The surface that this nanobody covers on CutA, a divalent-cation tolerance protein from bdelloid rotifers, is built from strands, loops and the edges of helices. It mixes aromatic rings and charged side chains with a loop whose backbone lies open to hydrogen bonding.

The target sequence is: MSNNISSEYSACITTVSTDEIARKLARSLVESHLAACVNIIPNVQSIYEWKSKIHEDNEIILMIKTRHEYVPQLIEFVKKNHPYEIPELIELPIKNGNLDYLKWIDEIVKQKSST

The starting nanobody is: DVQLVESGGGLVQAGGSLRVSCAASGRTSDLGSMGWFRQAPGKEREFVAAISLDRGKTYYADSVKGRFTISRDSAKNTVYLQMNSLKPEDTAVYYCAAGDESRPSLVVYESDVDYWGQGTQVTVSS

Predicted starting complex, target first:
Amino acid sequence: MSNNISSEYSACITTVSTDEIARKLARSLVESHLAACVNIIPNVQSIYEWKSKIHEDNEIILMIKTRHEYVPQLIEFVKKNHPYEIPELIELPIKNGNLDYLKWIDEIVKQKSST
Amino acid sequence: DVQLVESGGGLVQAGGSLRVSCAASGRTSDLGSMGWFRQAPGKEREFVAAISLDRGKTYYADSVKGRFTISRDSAKNTVYLQMNSLKPEDTAVYYCAAGDESRPSLVVYESDVDYWGQGTQVTVSS
Repeated sequence: MSNNISSEYSACITTVSTDEIARKLARSLVESHLAACVNIIPNVQSIYEWKSKIHEDNEIILMIKTRHEYVPQLIEFVKKNHPYEIPELIELPIKNGNLDYLKWIDEIVKQKSST
Repeated sequence: DVQLVESGGGLVQAGGSLRVSCAASGRTSDLGSMGWFRQAPGKEREFVAAISLDRGKTYYADSVKGRFTISRDSAKNTVYLQMNSLKPEDTAVYYCAAGDESRPSLVVYESDVDYWGQGTQVTVSS
């Protein structure tokens, strides 16, 4: 049995079309303690197929840092608060990192379960 | 071409309820989402609610969450906005909006809207 300490943390990716939605979603995720940090990465060129047509759009990536255990709730939150028909949300497990930073993630997101 | 016709507007007291509807006709098979915007006197038109015609996903402005419900009929040509707990601030002309199915976003911004209705007046008296 391996202990996957790095698998306890994740960087999740979603993509939005505007700065307004990016900032609103990012702020909501941090304020609700579903994420400790959200990076907003602008000027992303997306090429994809939708309804039998190839699209090329300028988009914005949100990189969301949190614990793996909150990813199901994060997925539902993003689905509910994202204007796309089928919004992207994928989980990238954090294999390794600065332990002080990872511990800080714990401190922020544990507030979600506080009473 | 697509035509959108709103109905159901009117005068209602604060705290009351009202249901507006929007019927789409014409080449409606090309539509992906429908929704509602509103414009109060002297203000810019603002987003209210949207629904995906295929999957039924909904999206609401913060100002109406929990009070308004958007829905669609089984034929996916008509959308409804049930407005509960109405406030004087909800007084506006309510415009039906529709977007082409090729758009990945619901009709949340005016730039996502391909077709507009003529609007229906909703007045909430205090």

Residues are numbered sequentially along each chain, not by an antibody scheme. Every structure and every effect on binding described here is computed, and none is measured. Each round makes one or more swaps in the template, the best design so far, and compares the variant with it.

Round 1 makes K57T/R103V. The binder's Lys57, in CDR2, hydrogen-bonds to the backbone of target Lys79, His82 and Tyr84 and rests against Glu85, while Arg103 in CDR3 only grazes target Trp50. Benchmarked against the template, the variant ranks lower for predicted binding. It has no reliable pose from which to read contacts. Threonine is probably too short to reach the backbone that lysine binds, though either swap could be responsible.

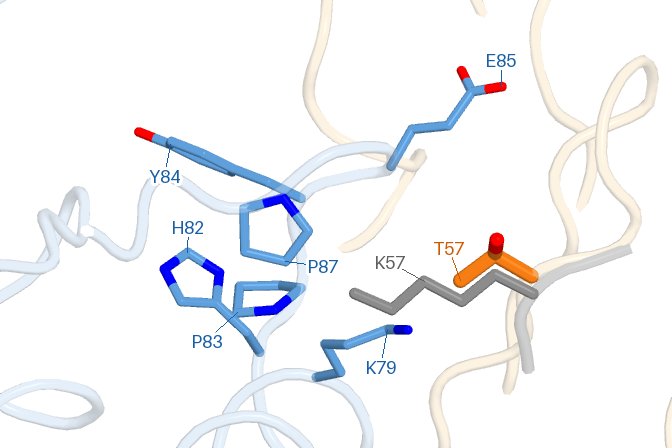
K57T beside target Lys79, His82, Tyr84 and Glu85, with the old side chain gray, the new one orange and target residues blue. Here and below, any dashes link polar atoms that lie close in one sampled model; the text counts only contacts that most of the models share.

Round 2 tries R55K/K57L, again replacing Lys57 along with Arg55, which lies against target Glu85 and Ile86 and forms a salt bridge with Glu85. Scored against the template, its binding is predicted to be far worse. The model cannot place it with confidence. Lysine keeps the charge at 55, but leucine has no side-chain donor for backbone carbonyls, so position 57 is the likelier cause.

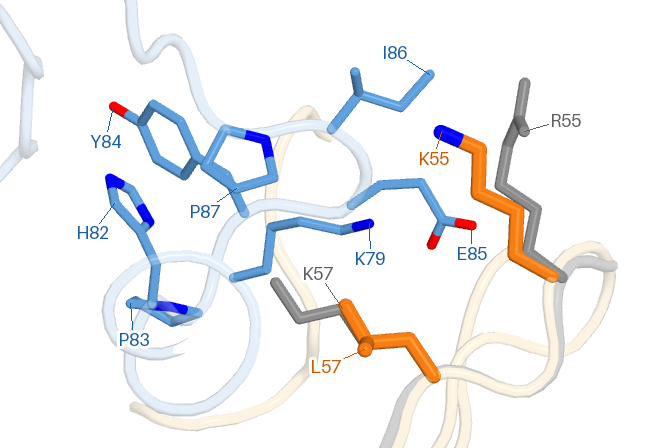
R55K/K57L laid onto the earlier pose, near target Lys79 and His82 through Pro87.

Round 3 tests R103F alone, at the arginine that just brushes target Trp50. With R103F installed, the nanobody is expected to be a far inferior binder. No dependable pose emerges, and so faint a contact does not explain the loss. An aromatic ring here may disturb the shape of CDR3.

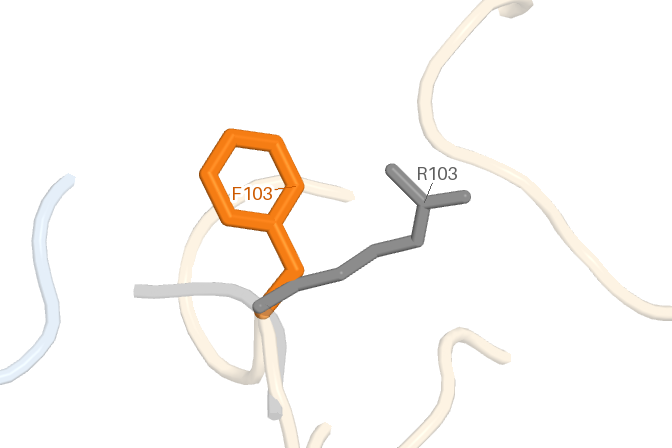
R103F laid onto the earlier pose, with no target residue close enough to draw.

Round 4 brings E101S/S102D. Glu101 lightly touches target Trp50 and Lys51, and the backbone of Ser102 hydrogen-bonds to target His55. The variant is modelled to be about as good a binder as the template, which stays. Ser101 remains peripheral, while Asp102 keeps the backbone bond and adds packing and a salt bridge with target Lys53. An exposed ion pair may barely repay the cost of displacing water.

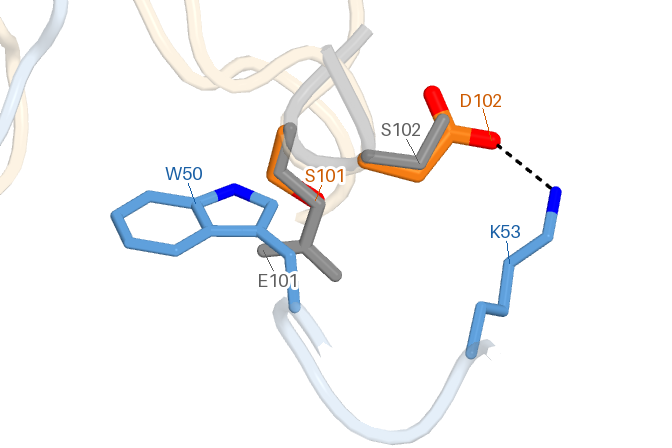
E101S/S102D near target Trp50 and Lys53.

Round 5 makes D54N/Y109W. Asp54 hardly reaches target Lys51, whereas Tyr109 hydrogen-bonds to target Thr18 and Glu20 and sits against Thr18 and Ile21. With these swaps, the nanobody is predicted to grip the target about the same, and neither is kept. Asn54 has no lasting contact, and Trp109 retains the packing without the hydrogen bonds. This suggests that the ring matters more than the hydroxyl.

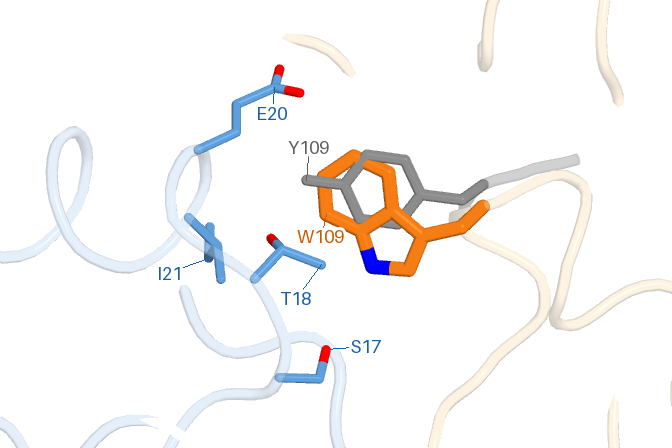
Y109W beside target Thr18, Glu20 and Ile21.

Round 6 combines E101M/S105L. Glu101 is at the fringe, but Ser105 hydrogen-bonds to the backbone of target Pro83 and nestles against Tyr84. Set against the template, the variant ranks lower for computed binding. Its pose is uncertain. Leucine lacks the hydroxyl and may crowd the target loop, although the pair does not isolate that effect.

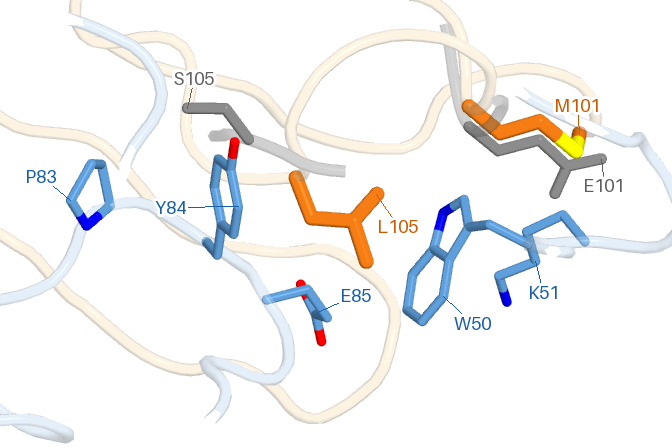
E101M/S105L laid onto the earlier pose, near target Trp50, Lys51, Pro83 and Tyr84.

Round 7 introduces P104R. Pro104 leans on target Tyr48 and shares a backbone-to-backbone hydrogen bond with Glu85. Its predicted binding is judged better, and the variant becomes the template. Arg104 preserves the backbone bond, lies against target Tyr48, Trp50 and Tyr84, and forms a salt bridge with Glu59. Arginine seems well suited to this site, since its flat, positive tip can settle among aromatic rings while pairing with a carboxylate. The gain comes even though the binder's Asp54 now sits near the like charge of target Glu85.

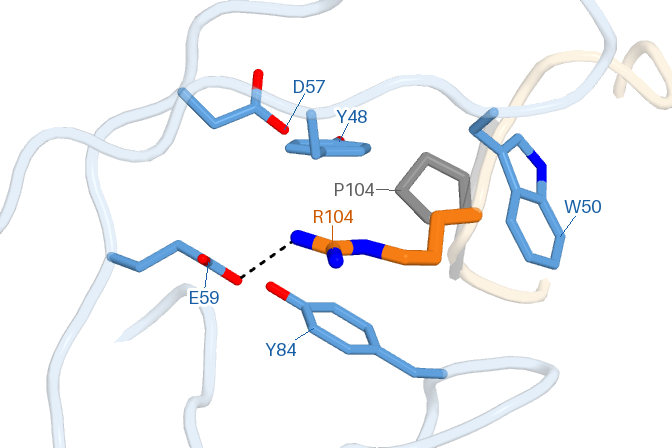
P104R among target Tyr48, Trp50, Asp57, Glu59 and Tyr84.

Round 8 tries R103I/R104K. In this template the backbone of Arg103 hydrogen-bonds to target Trp50, and Arg104 holds the aromatic site and Glu59. With both installed, the nanobody is expected to be a far inferior binder. No credible pose results. Lysine keeps the charge at 104 without arginine's flat face, but isoleucine is another hydrophobic residue at 103, so the blame cannot be assigned.

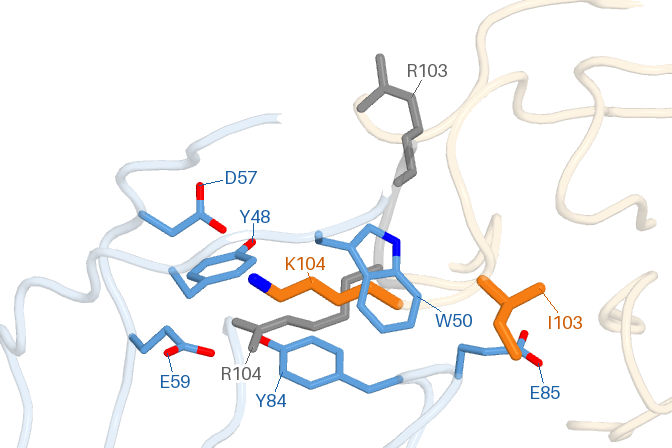
R103I/R104K laid onto the earlier pose, near target Tyr48, Trp50, Glu59 and Tyr84.

Round 9 makes S52V/R55H. Both old residues engage target Glu85, Ser52 by a hydrogen bond and Arg55 by a salt bridge, and Arg55 also touches Ile86. The variant is modelled to be a far worse binder than the template. Its placement is unresolved. Valine has no hydroxyl and histidine is mostly neutral, so the carboxylate probably loses its partners.

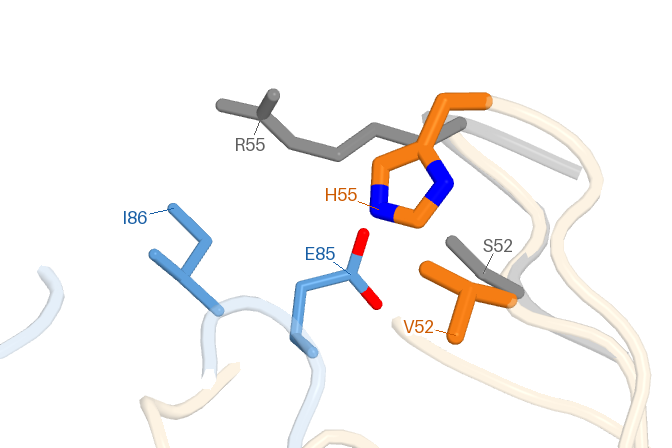
S52V/R55H laid onto the earlier pose, beside target Glu85 and Ile86.

Round 10 tests R104D/Y109D. Arg104 spans the target's aromatic site and Glu59, while Tyr109 bonds to target Thr18 and covers Thr18 and Ile21. With these swaps, the nanobody is predicted to grip far worse. The model settles on no pose. Aspartates would give up packing at both sites, and the one at 104 would bring a negative charge toward target Asp57 and Glu59.

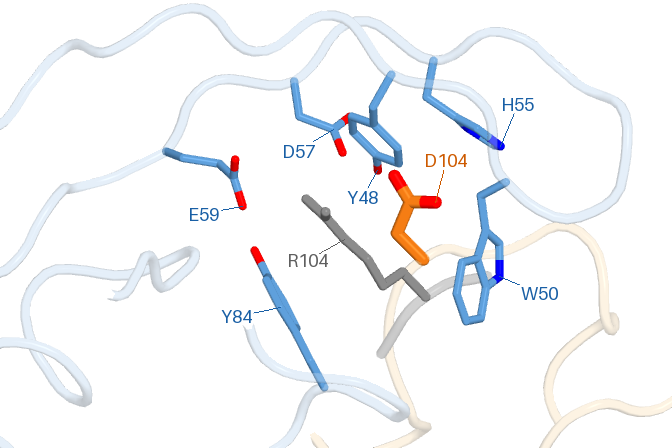
R104D laid onto the earlier pose, near target Tyr48, Trp50, Asp57 and Glu59.

Round 11 brings D54E/S102Q. Asp54 lies close to the like charge of target Glu85, and Ser102 now only skims target Trp50, Lys51 and His55. Benchmarked against the template, the variant ranks far higher for predicted binding and replaces it. Glu54 forms a salt bridge with target Lys51. Gln102 hydrogen-bonds to the Lys51 backbone and to His55, and rests on Lys53 and His55. Extra reach plausibly helps at both positions, but their shares are not separated.

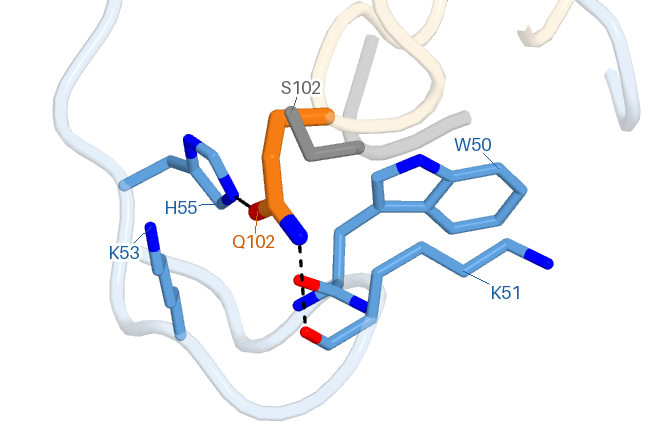
S102Q among target Trp50, Lys51, Lys53 and His55.

Round 12 makes Y59I/R103K. Tyr59 covers target Asn81, His82 and Pro83, and Arg103 has only a glancing contact with Trp50. Its computed binding is judged about equivalent, so the template stands. Ile59 touches Pro83 alone, Lys103 stays marginal, and the binder's Tyr109 loses its bond to Thr18. Packing on the proline may be enough at 59. That lysine is tolerated at 103, unlike phenylalanine, suggests a preference for a flexible, charged side chain.

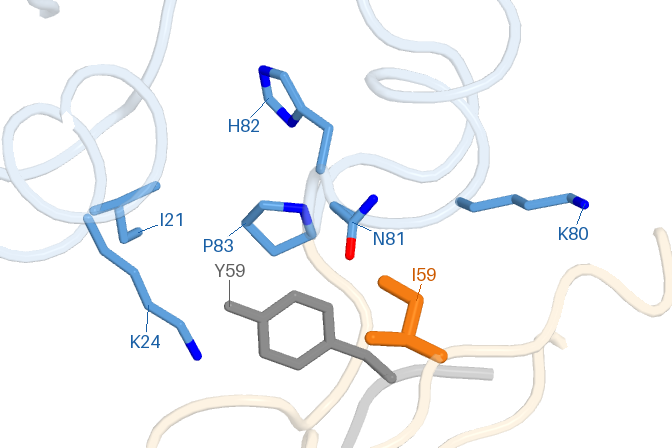
Y59I beside target Asn81, His82 and Pro83.

Round 13 tries R55N/E101M. Arg55 still pairs with target Glu85 and touches Ile86, while Glu101 bonds to target Trp50 through its backbone. With these installed, the nanobody is expected to be a roughly equivalent binder, and the swaps are dropped. Asn55 rests on Glu85 and hydrogen-bonds to its backbone, and Met101 keeps the bond to Trp50. Elsewhere, the binder's Glu54 gains packing on Glu85, Lys57 gains packing on Pro87, and Tyr109 bonds to Glu20. The salt bridge at 55 thus looks replaceable, and tolerance of Met101 points to S105L as the trouble in round 6.

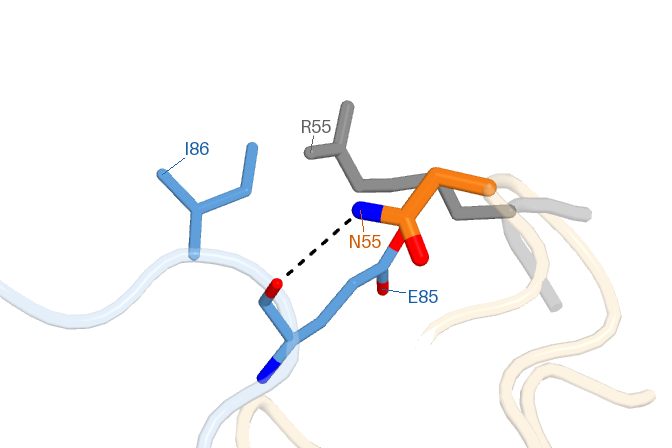
R55N beside target Glu85 and Ile86.

Round 14 tests Q102H alone. Gln102 bonds to target His55 and the Lys51 backbone and lies against Lys53 and His55. The variant is modelled to be a worse binder than the template. His102 packs against Lys51 and Lys53 but makes no hydrogen bonds. A rigid ring probably cannot aim its polar atoms as the flexible amide does.

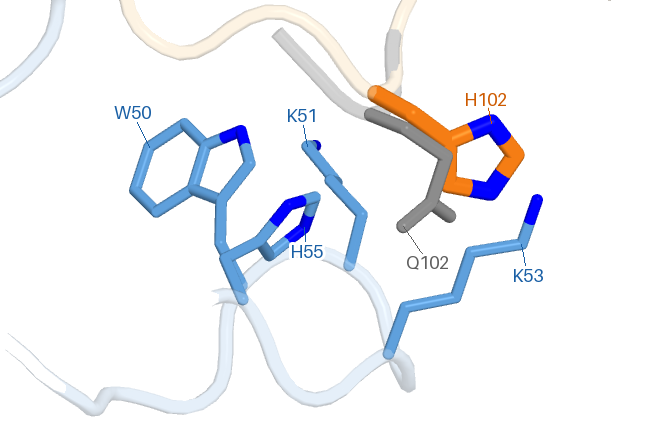
Q102H among target Trp50, Lys51, Lys53 and His55.

Round 15 combines K57E/R104S. Lys57 binds the backbone of target Lys79, His82 and Tyr84. Arg104 now hydrogen-bonds to target Tyr48, lies on Tyr48 and Tyr84, pairs with Asp57 and Glu59, and keeps its backbone bond to Glu85. With these swaps, the nanobody is predicted to grip far worse. It yields no trustworthy pose. Glutamate cannot donate to carbonyls and serine cannot reach across the aromatic site, so both may contribute.

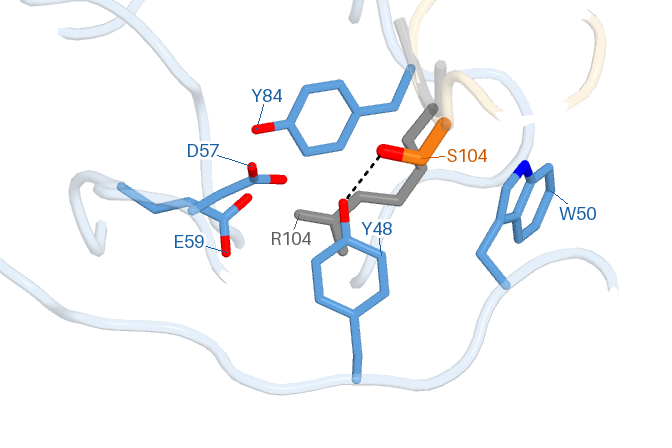
R104S near target Tyr48, Trp50, Asp57, Glu59 and Tyr84.

Round 16 makes S105T/E110A. In this template Ser105 only rests against target Tyr84, and Glu110 has no persistent target contact. Benchmarked against the template, the variant ranks higher for predicted binding and is carried forward. Thr105 keeps the packing and restores the hydrogen bond to the Pro83 backbone, the binder's Tyr109 bonds to Glu20, and Ala110 stays clear of the target. Threonine's methyl group may steady its hydroxyl, though removing the charge at 110 could also help indirectly.

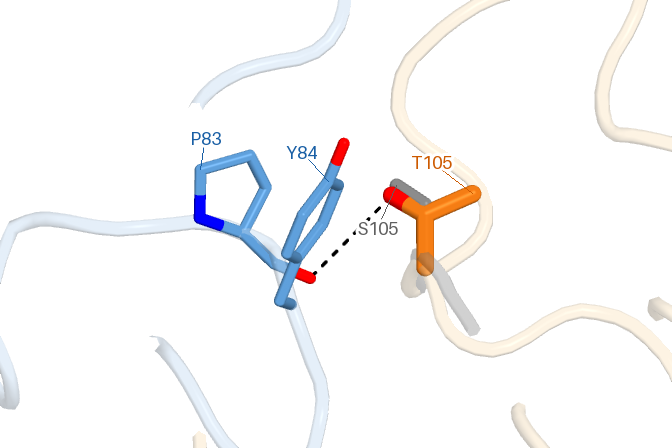
S105T beside target Pro83 and Tyr84.

Round 17 tries S52L/Y59R. Ser52 hydrogen-bonds to target Glu85, and Tyr59 covers Asn81, His82 and Pro83. Scored against the template, its binding is predicted to be far worse. Leu52 touches Glu85 without bonding, and Arg59 merely skirts target Lys80 through Pro83. The binder's Arg55 gains packing on Glu85, but the salt bridges from Glu54 to target Lys51 and from Asp62 to target Lys24 vanish, as does the like-charge approach of Lys65 to Lys24. Together the swaps appear to unseat CDR2 and the neighboring framework.

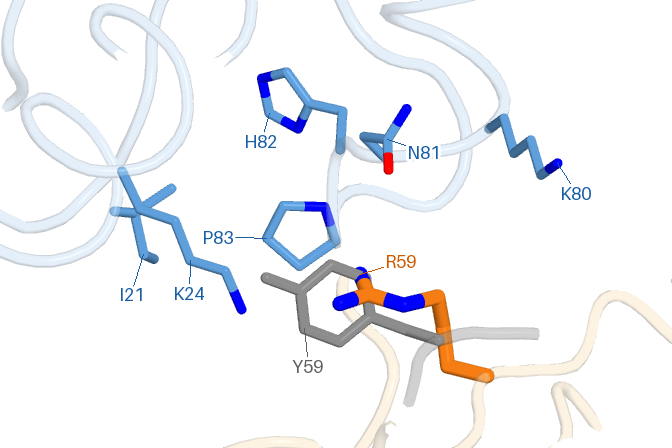
Y59R near target Lys80, Asn81, His82 and Pro83.

The best design overall is the template from round 16, carrying D54E/S102Q/P104R/S105T/E110A. Its modelled interface is confident, and its predicted binding is far better than that of the start.

The final sequence is: DVQLVESGGGLVQAGGSLRVSCAASGRTSDLGSMGWFRQAPGKEREFVAAISLERGKTYYADSVKGRFTISRDSAKNTVYLQMNSLKPEDTAVYYCAAGDEQRRTLVVYASDVDYWGQGTQVTVSS

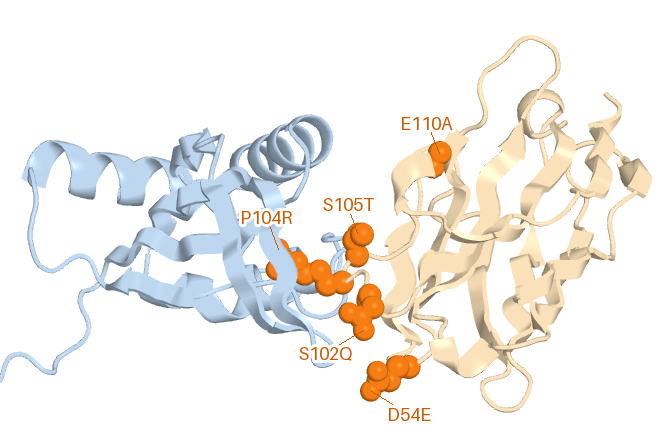
The final complex, with the target pale blue, the binder pale orange and side chains that differ from the start as orange spheres.

The predictions favor a binder that satisfies the target loop around Pro83, Tyr84 and Glu85 while reaching onto the adjacent strands. On the strand side, they favor arginine at binder position 104, set among target Tyr48, Trp50 and Tyr84 and paired with Asp57 and Glu59. They also favor glutamine at 102 for target Lys51 and His55, together with glutamate at 54 for Lys51.

Along the loop, the preferred residues are lysine at 57 for the exposed backbone, serine at 52 for Glu85, and a small hydroxyl-bearing residue at 105, with threonine in the best design. Tyr59 and Val108 supply nonpolar contact with target Pro83, Leu106 bonds to its backbone, and an aromatic ring at 109 covers target Thr18 and Ile21. Position 101 appears permissive, and 55 accepts asparagine.

The clearest things to avoid are phenylalanine at 103, despite that position's slight contact, and histidine in place of Gln102. Evidence from paired swaps also argues against other hydrophobic residues at 103, against hydrophobic residues at 52 or 105, against replacing Lys57, and against shortening Arg104 or reversing its charge.